User: An exposed tryptophan marks a helical site on a bAvd-like domain-containing protein from the Patescibacteria group. What does a nanobody need to bind there?

Target sequence: MSITRKLVQTYKLWHEFLAKFPKHSKHTLGTKIDLLFLETIEFIVGANYTDKIEKIISLKRASVKLDLLKFFLQISWEVKSLDNKKYISLSEKLNEIGRMLGGWIKSIK

Starting nanobody: QVQLQESGGGLVQPGGSLRLSCAASGFTFGNYFMNWVRQAPGEGREWVSSIAPITGSTYYADSVKGRFTIARDNVKNTLYLLMDSLKSDDTAVYYCARSRVPPPEELYYFDSWGQGTQVTVSS

Computed backbone of the complex, before any changes:
Amino acid sequence: MSITRKLVQTYKLWHEFLAKFPKHSKHTLGTKIDLLFLETIEFIVGANYTDKIEKIISLKRASVKLDLLKFFLQISWEVKSLDNKKYISLSEKLNEIGRMLGGWIKSIK
Amino acid sequence: QVQLQESGGGLVQPGGSLRLSCAASGFTFGNYFMNWVRQAPGEGREWVSSIAPITGSTYYADSVKGRFTIARDNVKNTLYLLMDSLKSDDTAVYYCARSRVPPPEELYYFDSWGQGTQVTVSS
């Protein structure tokens, strides 16, 4: 499965969890996570339409956004806005995407 | 293949200190909660401490709070446990374990374990 398809699948799962996100965090932490998801997708999709140099830049930007996304998802678990099962389901998928992204960056010289 | 290898155990007097290490390989170390769990003779496994990936947040069992310090080095892929003010009750085999979230709720989330290192506290 392509990195884009896997990332979109993960976003759809997150979107379901966002609908039930605690009210006190939804419009801050929830919104931030949602934005980071969309920005990660944007840079990965954009990388498919660029030359080698621009592709590496776009993928590295995606990597930074993905790391921030993982960070805020972990904070969401720490403040009990995500339960164990929701956190694990998202984090495992994002960890796999991170491995795929790292491999893609490595493959471009 | 996930590998966890503990070291640094030994014999120490009450009030003494030890530092345990756990070398990790075969996975992206920085993505996982890392844990210390101990097993005293004739007893079940007891969670000791956890450290979160990314945020580095630390968690301790009440029995070790203020005496033990957990740390990780994501460059060297190594987990540490600094044990101070050791007591005879701390005598156990200490295991390094990987998990997706920390205890105490569910050991079910622990998916890989080291072989353990013996810590003995006696006068």
């Amino acid at each position: 499965m392509s990195i884009t398809r896997k990332l979109v699948q993960t976003y759809k799962l997150w979107h379901e969890f966002l609908a039930k996100f605690p009210k006190h965090s939804k419009h801050t932490l929830g919104t931030k996570i949602d934005l980071l998801f969309l920005e990660t997708i944007e840079f990965i999709v954009g990388a498919n339409y660029t030359d080698k140099i621009e592709k590496i830049i776009s993928l590295k930007r995606a990597s930074v956004k993905l790391d921030l996304l993982k960070f805020f998802l972990q904070i969401s678990w720490e403040v009990k806005s995500l339960d164990n099962k929701k956190y694990i389901s998202l984090s495992e998928k994002l960890n796999e995407i991170g491995r795929m992204l790292g491999g893609w960056i490595k493959s471009i010289k | 293949q996930v590998q966890l290898q503990e070291s640094g155990g030994g014999l120490v007097q009450p009030g003494g200190s030890l530092r345990l290490s756990c070398a990790a390989s075969g996975f992206t170390f920085g993505n996982y909660f890392m844990n210390w769990v101990r097993q005293a003779p004739g007893e079940g496994r007891e969670w000791v401490s956890s450290i979160a990936p990314i945020t580095g947040s630390t968690y301790y069992a009440d029995s070790v709070k203020g005496r033990f310090t957990i740390a990780r080095d994501n460059v060297k892929n190594t987990l540490y446990l600094l044990m101070d003010s050791l007591k005879s009750d701390d005598t156990a085999v200490y295991y390094c374990a990987r998990s997706r979230v920390p205890p105490p709720e569910e050991l079910y989330y622990f998916d890989s374990w080291g072989q353990g290192t013996q810590v003995t506290v006696s006068s």

Model: All structures and outcomes here are computed, not measured, and each effect comes from comparing predicted interfaces. Numbering is sequential along each chain, with no antibody scheme.

That tryptophan, target W77, touches binder F33, V101 and P102. The binder's CDR2 loop meets target K70, F71, Q74 and E78, CDR3 also covers N84, Y87, I88 and E92, and CDR1 reaches N95. Each design is made from the best so far, its parent.

User: Binder I54 rests against target K70 and F71, binder R100 touches I88 and forms a salt bridge with E92, and binder D111 has no stable contact. Tell me what I54R, R100L and D111N do to affinity.

Model: They raise predicted affinity, and this design becomes the parent. R54 keeps both contacts and adds a hydrogen bond to target Q74, despite the positive K70 nearby. L100 gives up the salt bridge but still lies against I88 and E92. The new bond may help, though no change can be credited alone.

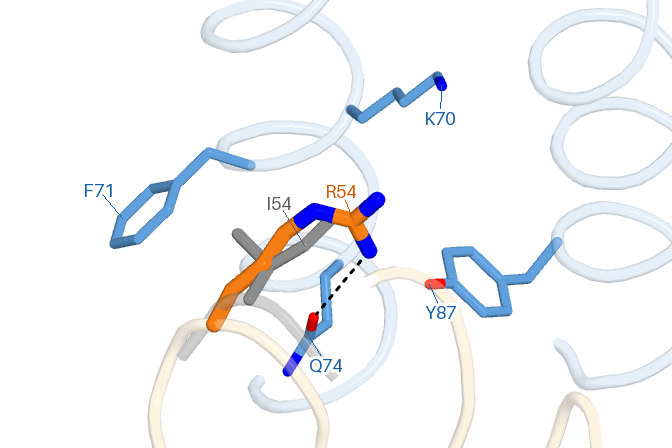
I54R beside target K70, F71, Q74 and Y87, with the old side chain gray, the new one orange and target residues blue. Dashes in these pictures mark polar contacts in a single prediction; only those that persist from model to model count as bonds in the text.

User: E105D, E106D and F110V alter CDR3 residues with no lasting target contact. Is this design predicted to bind more strongly?

Model: Yes, it is, and all three carry forward. They still make no stable contact, but binder L100 now also touches target S91, so the loop may settle differently.

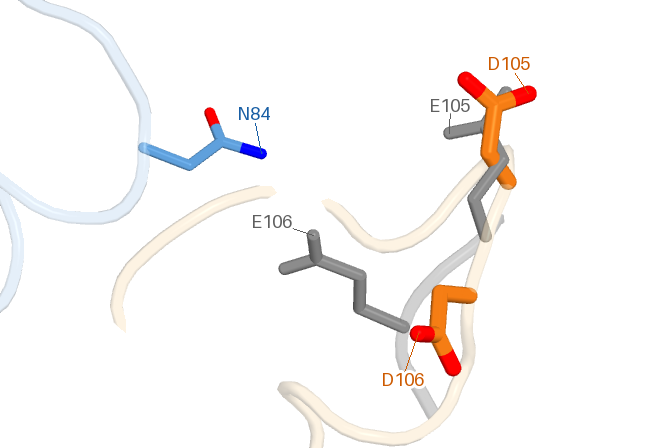
E105D and E106D, shown with target N84.

User: Binder P104 also has no regular partner on the target. Is P104R an upgrade or a downgrade?

Model: A predicted upgrade, and it stays. R104 finds no steady partner either, while binder Y59 gains contact with target W77, suggesting an indirect benefit.

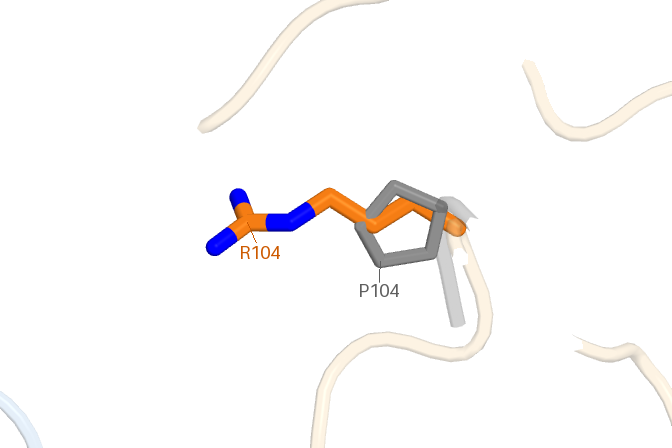
P104R, with no target residue near enough to draw.

User: Binder P53 sits against target Q74 and hydrogen-bonds to it through the backbone, while binder P102 rests on W77. Are P53S and P102L bad news for binding?

Model: Yes, very bad news in the prediction, so the parent stands. The binder can no longer be placed reliably. Both prolines may hold their loops in shape, but this pair cannot show which matters.

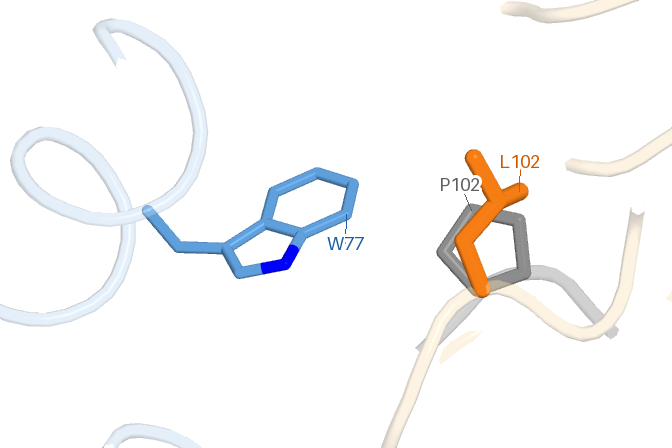
P102L beside target W77, overlaid on the parent's pose.

User: Binder N31 hydrogen-bonds to target N95, binder R54 lies against K70 and F71, and binder N111 has no steady partner. What do N31D, R54F and N111D do to affinity?

Model: Nothing meaningful; predicted affinity holds steady and the parent is kept. D31 forms a salt bridge with target K70, and F54 touches K70, F71 and Q74, but binder P53 loses its backbone bond to Q74. Better charge pairing may be offset by lost hydrogen bonding.

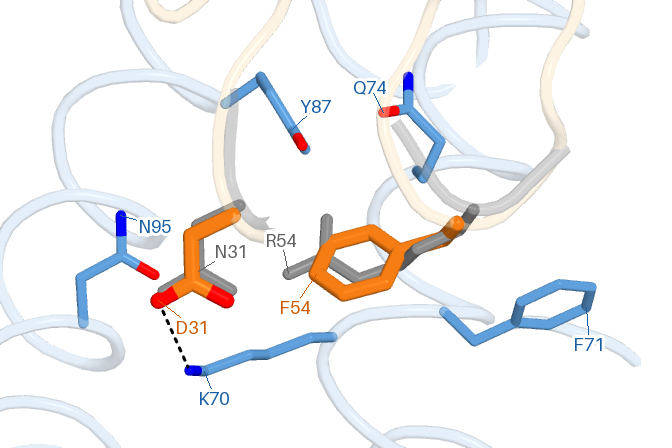
R54F and N31D among target K70, F71, Q74 and N95.

User: Binder A52 only grazes target Q74 and E78, and binder P102 contacts W77. With A52S and P102R, does the design lose or gain affinity?

Model: It loses a great deal of predicted affinity and is dropped. No trustworthy arrangement emerges. Suspicion falls on replacing P102 again, although A52S could contribute.

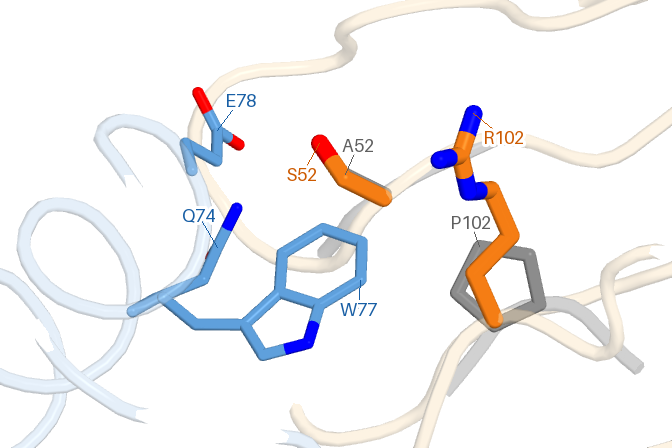
P102R and A52S on the parent's pose, near target Q74, W77 and E78.

User: Binder F33 touches target W77, binder R54 meets K70 and F71, and binder V101 nestles among W77, N84, Y87 and I88. Tell me what F33R, R54N and V101L do to affinity.

Model: They sharply lower predicted affinity, and none is kept. The binder's position becomes uncertain. Putting a charge and a larger side chain beside W77 may spoil its nonpolar packing.

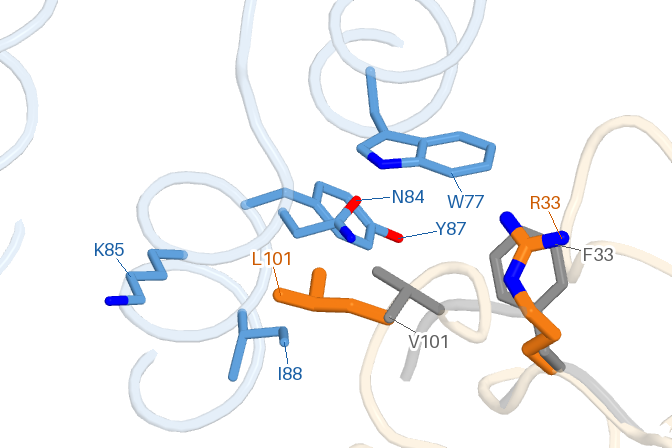
V101L and F33R on the parent's pose, with target W77, N84, Y87 and I88.

User: Binder S57 hydrogen-bonds to target E78, while binder Y108 has no stable contact. Is the design with S57N and Y108S predicted to bind more strongly?

Model: Yes, it is expected to, and it becomes the parent. N57 keeps the bond to E78 and S108 remains unengaged, so the contacts do not explain the gain.

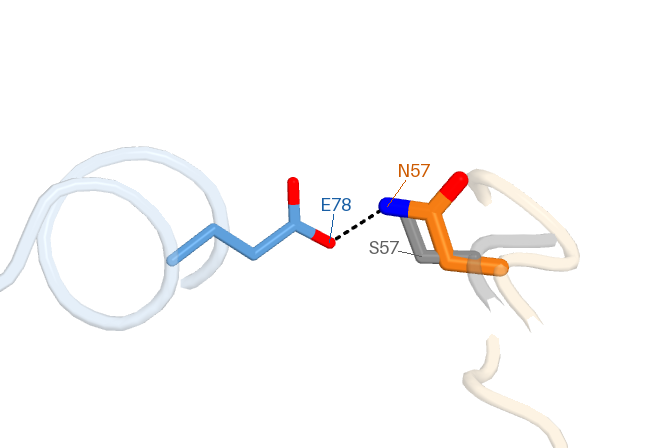
S57N next to target E78.

User: V101W alone replaces the valine among target W77, N84, Y87 and I88. Is it an upgrade or a downgrade?

Model: A large predicted downgrade, so valine stays. There is no dependable binding arrangement, probably because tryptophan's bulky rings cannot fit the space that a small branched side chain fills.

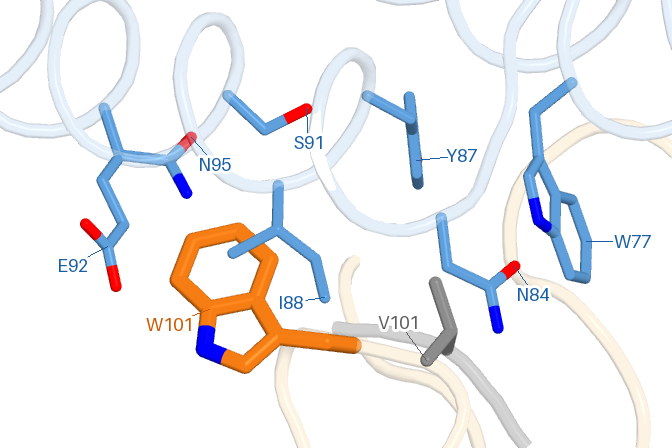
V101W amid target W77, N84, Y87 and I88.

User: Binder T55 touches target F71 and hydrogen-bonds to Q74 and E78. Binder L100 lies along I88, S91 and E92. Are T55W and L100M bad news?

Model: Yes, modelled binding weakens, and both are discarded. W55 leans on target Q74, I75 and E78 without threonine's hydrogen bonds, while M100 keeps I88 and S91 but loses E92. Either loss could be responsible.

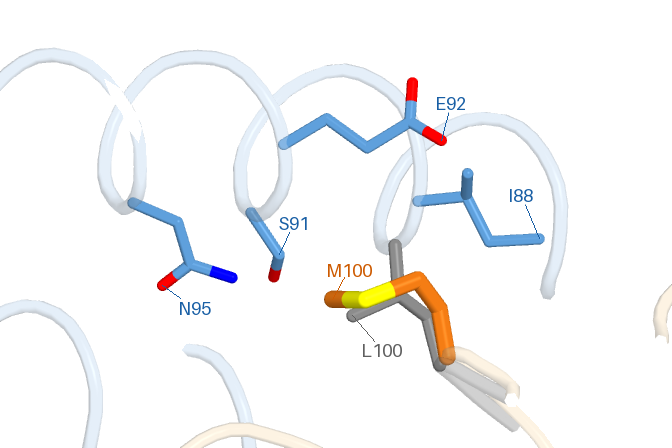
L100M alongside target I88, S91 and E92.

User: Binder N31 bonds to target N95, and binder V101 occupies the space by W77 and Y87. What do N31L and V101M do to affinity?

Model: They greatly lower computed affinity, leaving the parent in place. The complex is too uncertain to read contacts from. Leucine cannot supply asparagine's side-chain hydrogen bond, and methionine may be too long for valine's spot.

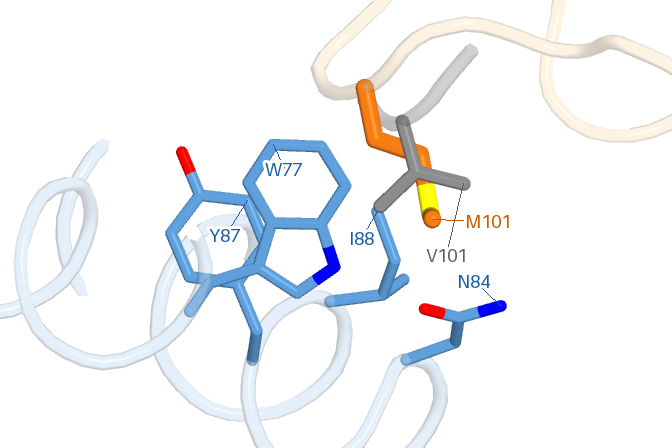
V101M with target W77, N84, Y87 and I88.

User: In the parent, R54 lies against target K70, F71 and Q74 and hydrogen-bonds to Q74. Does R54S lose or gain affinity?

Model: It loses predicted affinity, so arginine remains. S54 touches F71 and bonds to Q74 through its backbone. Binder T55 and Y59 gain hydrogen bonds to target Q74 and E78 respectively, but binder P53 loses its bond to Q74 and binder L100 leaves S91. Since a design carrying phenylalanine here holds level, reaching across this patch may matter more than charge.

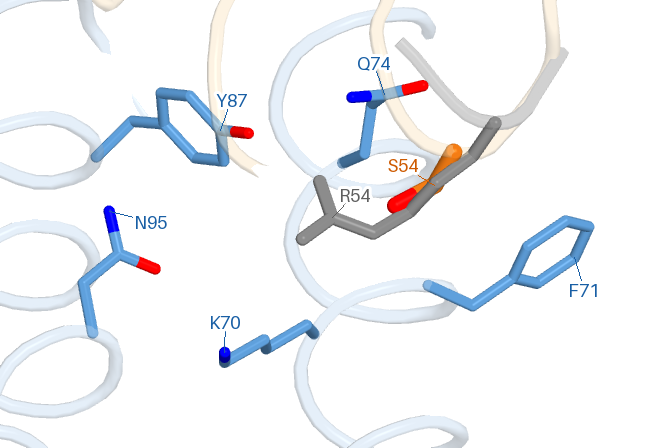
R54S facing target K70, F71 and Q74.

User: Binder R54 spans target K70, F71 and Q74, binder V101 meets W77, N84, Y87 and I88, and binder P102 rests on W77. Tell me what R54F, V101A and P102F do to affinity.

Model: They lower it steeply in the prediction, and the parent is retained. F54 covers the same residues, but A101 no longer reaches W77 or Y87. F102 touches W77 and adds a backbone bond to N84, while binder P53 and T55 lose their bonds to Q74. The underfilled space and missing proline are plausible causes.

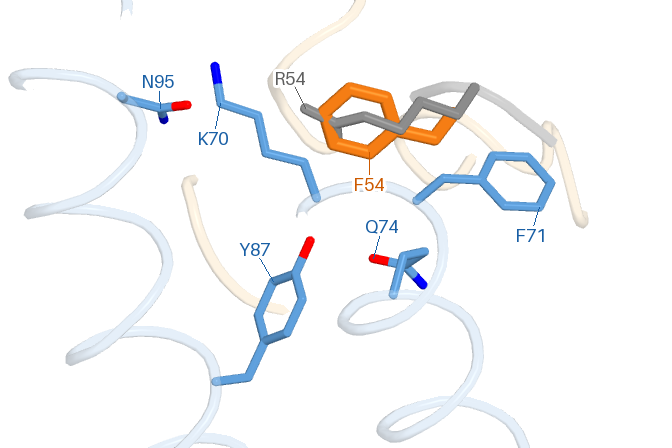
R54F near target K70, F71 and Q74.

User: Binder Y32 brushes target N95, binder N57 bonds to E78, and binder V101 sits by W77. Is the design with Y32N, N57G and V101W predicted to bind more strongly?

Model: No, its modelled binding is far weaker, and it is set aside. It has no reliable placement. V101W does similar damage alone, so this says little about the other changes.

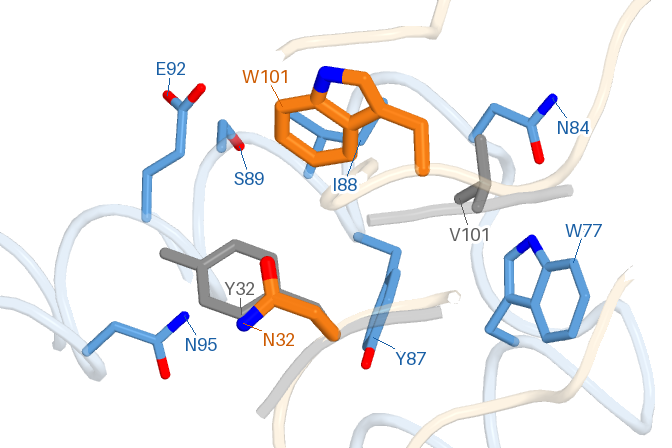
V101W and Y32N on the parent's pose, with target W77, Y87, I88 and N95.

User: P102L by itself replaces the proline against target W77. Is that an upgrade or a downgrade?

Model: A severe predicted downgrade, so proline stays. Leucine still touches W77, so contact alone seems insufficient. Proline's compact ring restricts the backbone and may shape CDR3, which also fits the poor designs carrying arginine or phenylalanine here.

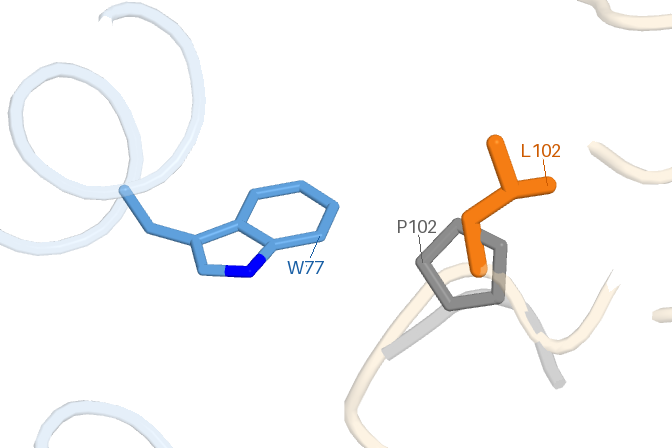
P102L against target W77.

User: Binder D106 has no persistent target contact. Is restoring glutamate with D106E bad news?

Model: No, neither good nor bad for predicted binding, and the parent keeps D106. Glutamate carries the same charge and likewise finds no steady partner, which may explain the indifference.

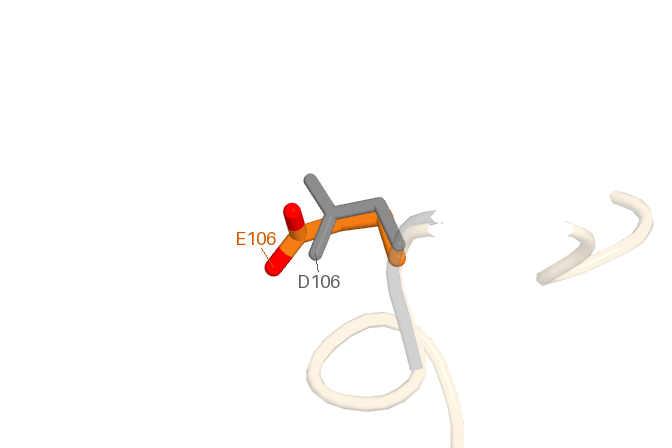
D106E, with no target residue within drawing range.

User: Binder Y32 skims target N95, binder N57 bonds to E78, and binder Y109 lies against N84 and I88. What do Y32W, N57W and Y109E do to affinity?

Model: They cut predicted affinity heavily, and none carries forward. W32 has no stable contact, W57 touches E78 without a hydrogen bond, and E109 hardly reaches N84 and I88. Binder R54 also stops packing against Q74. Both the lost bond and the lost aromatic cover may contribute.

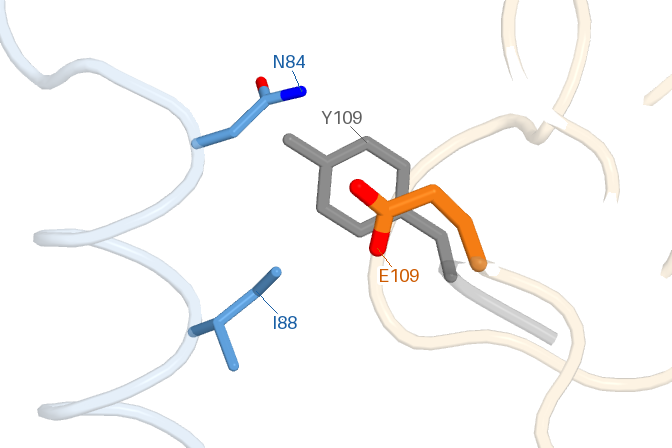
Y109E beside target N84 and I88.

User: Binder N31 bonds to target N95, binder P53 to Q74, and binder V101 fits beside W77 and Y87. With N31Q, P53A and V101H, does the design lose or gain affinity?

Model: It loses much of its predicted affinity and is not kept. No clear binding arrangement remains. A larger, polar histidine probably suits valine's space poorly, though the other changes may share the blame.

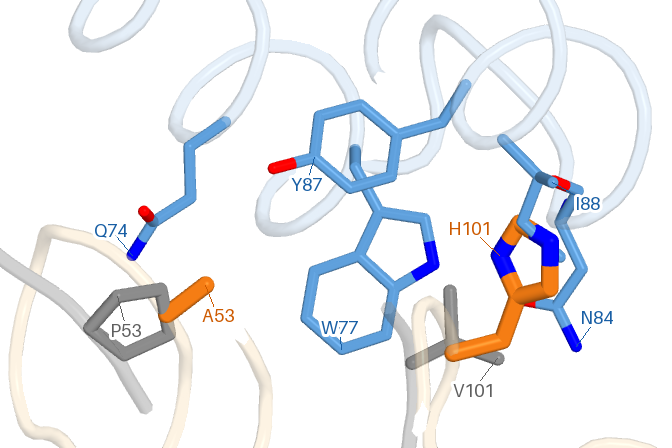
V101H and P53A on the parent's pose, with target Q74, W77, Y87 and I88.

User: Which design is best overall?

Model: The one carrying I54R, S57N, R100L, P104R, E105D, E106D, Y108S, F110V and D111N. It is predicted to bind far better than the start, with a confidently modelled interface.

Final sequence: QVQLQESGGGLVQPGGSLRLSCAASGFTFGNYFMNWVRQAPGEGREWVSSIAPRTGNTYYADSVKGRFTIARDNVKNTLYLLMDSLKSDDTAVYYCARSLVPPRDDLSYVNSWGQGTQVTVSS

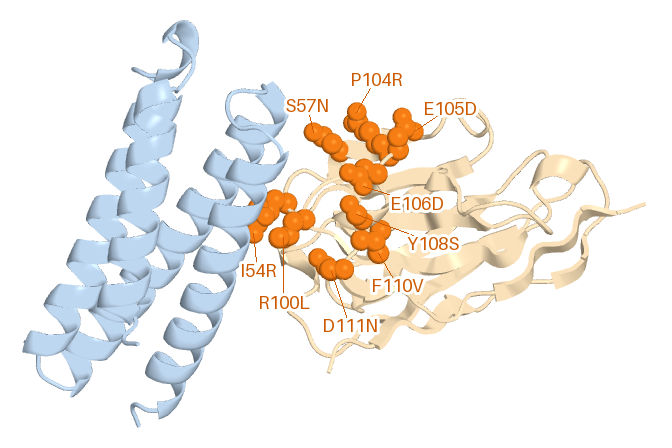
The final complex, with the target pale blue, the binder pale orange and side chains that differ from the start as orange spheres.

User: What does this target want from a binder?

Model: The predictions favor compact nonpolar packing around target W77, supplied by binder V101 and P102 with F33 alongside. Every design replacing that valine or proline fares far worse, although only V101W and P102L are isolated.

In CDR2, they favor a large side chain such as arginine at 54, spanning target K70, F71 and Q74. Evidence from combined changes also supports keeping binder P53 against Q74, and modest hydrogen-bonding side chains at 55 and 57 for Q74 and E78. At the edges, the favored design has binder L100 and Y109 covering target I88, and binder N31 bonding to N95. Residues without steady contacts can matter too, as P104R shows.

The predictions argue against crowding or underfilling binder position 101, removing proline at 102, shrinking 54 to serine, and, less certainly, trading the hydrogen bonds at 55 and 57 for tryptophan's bulk.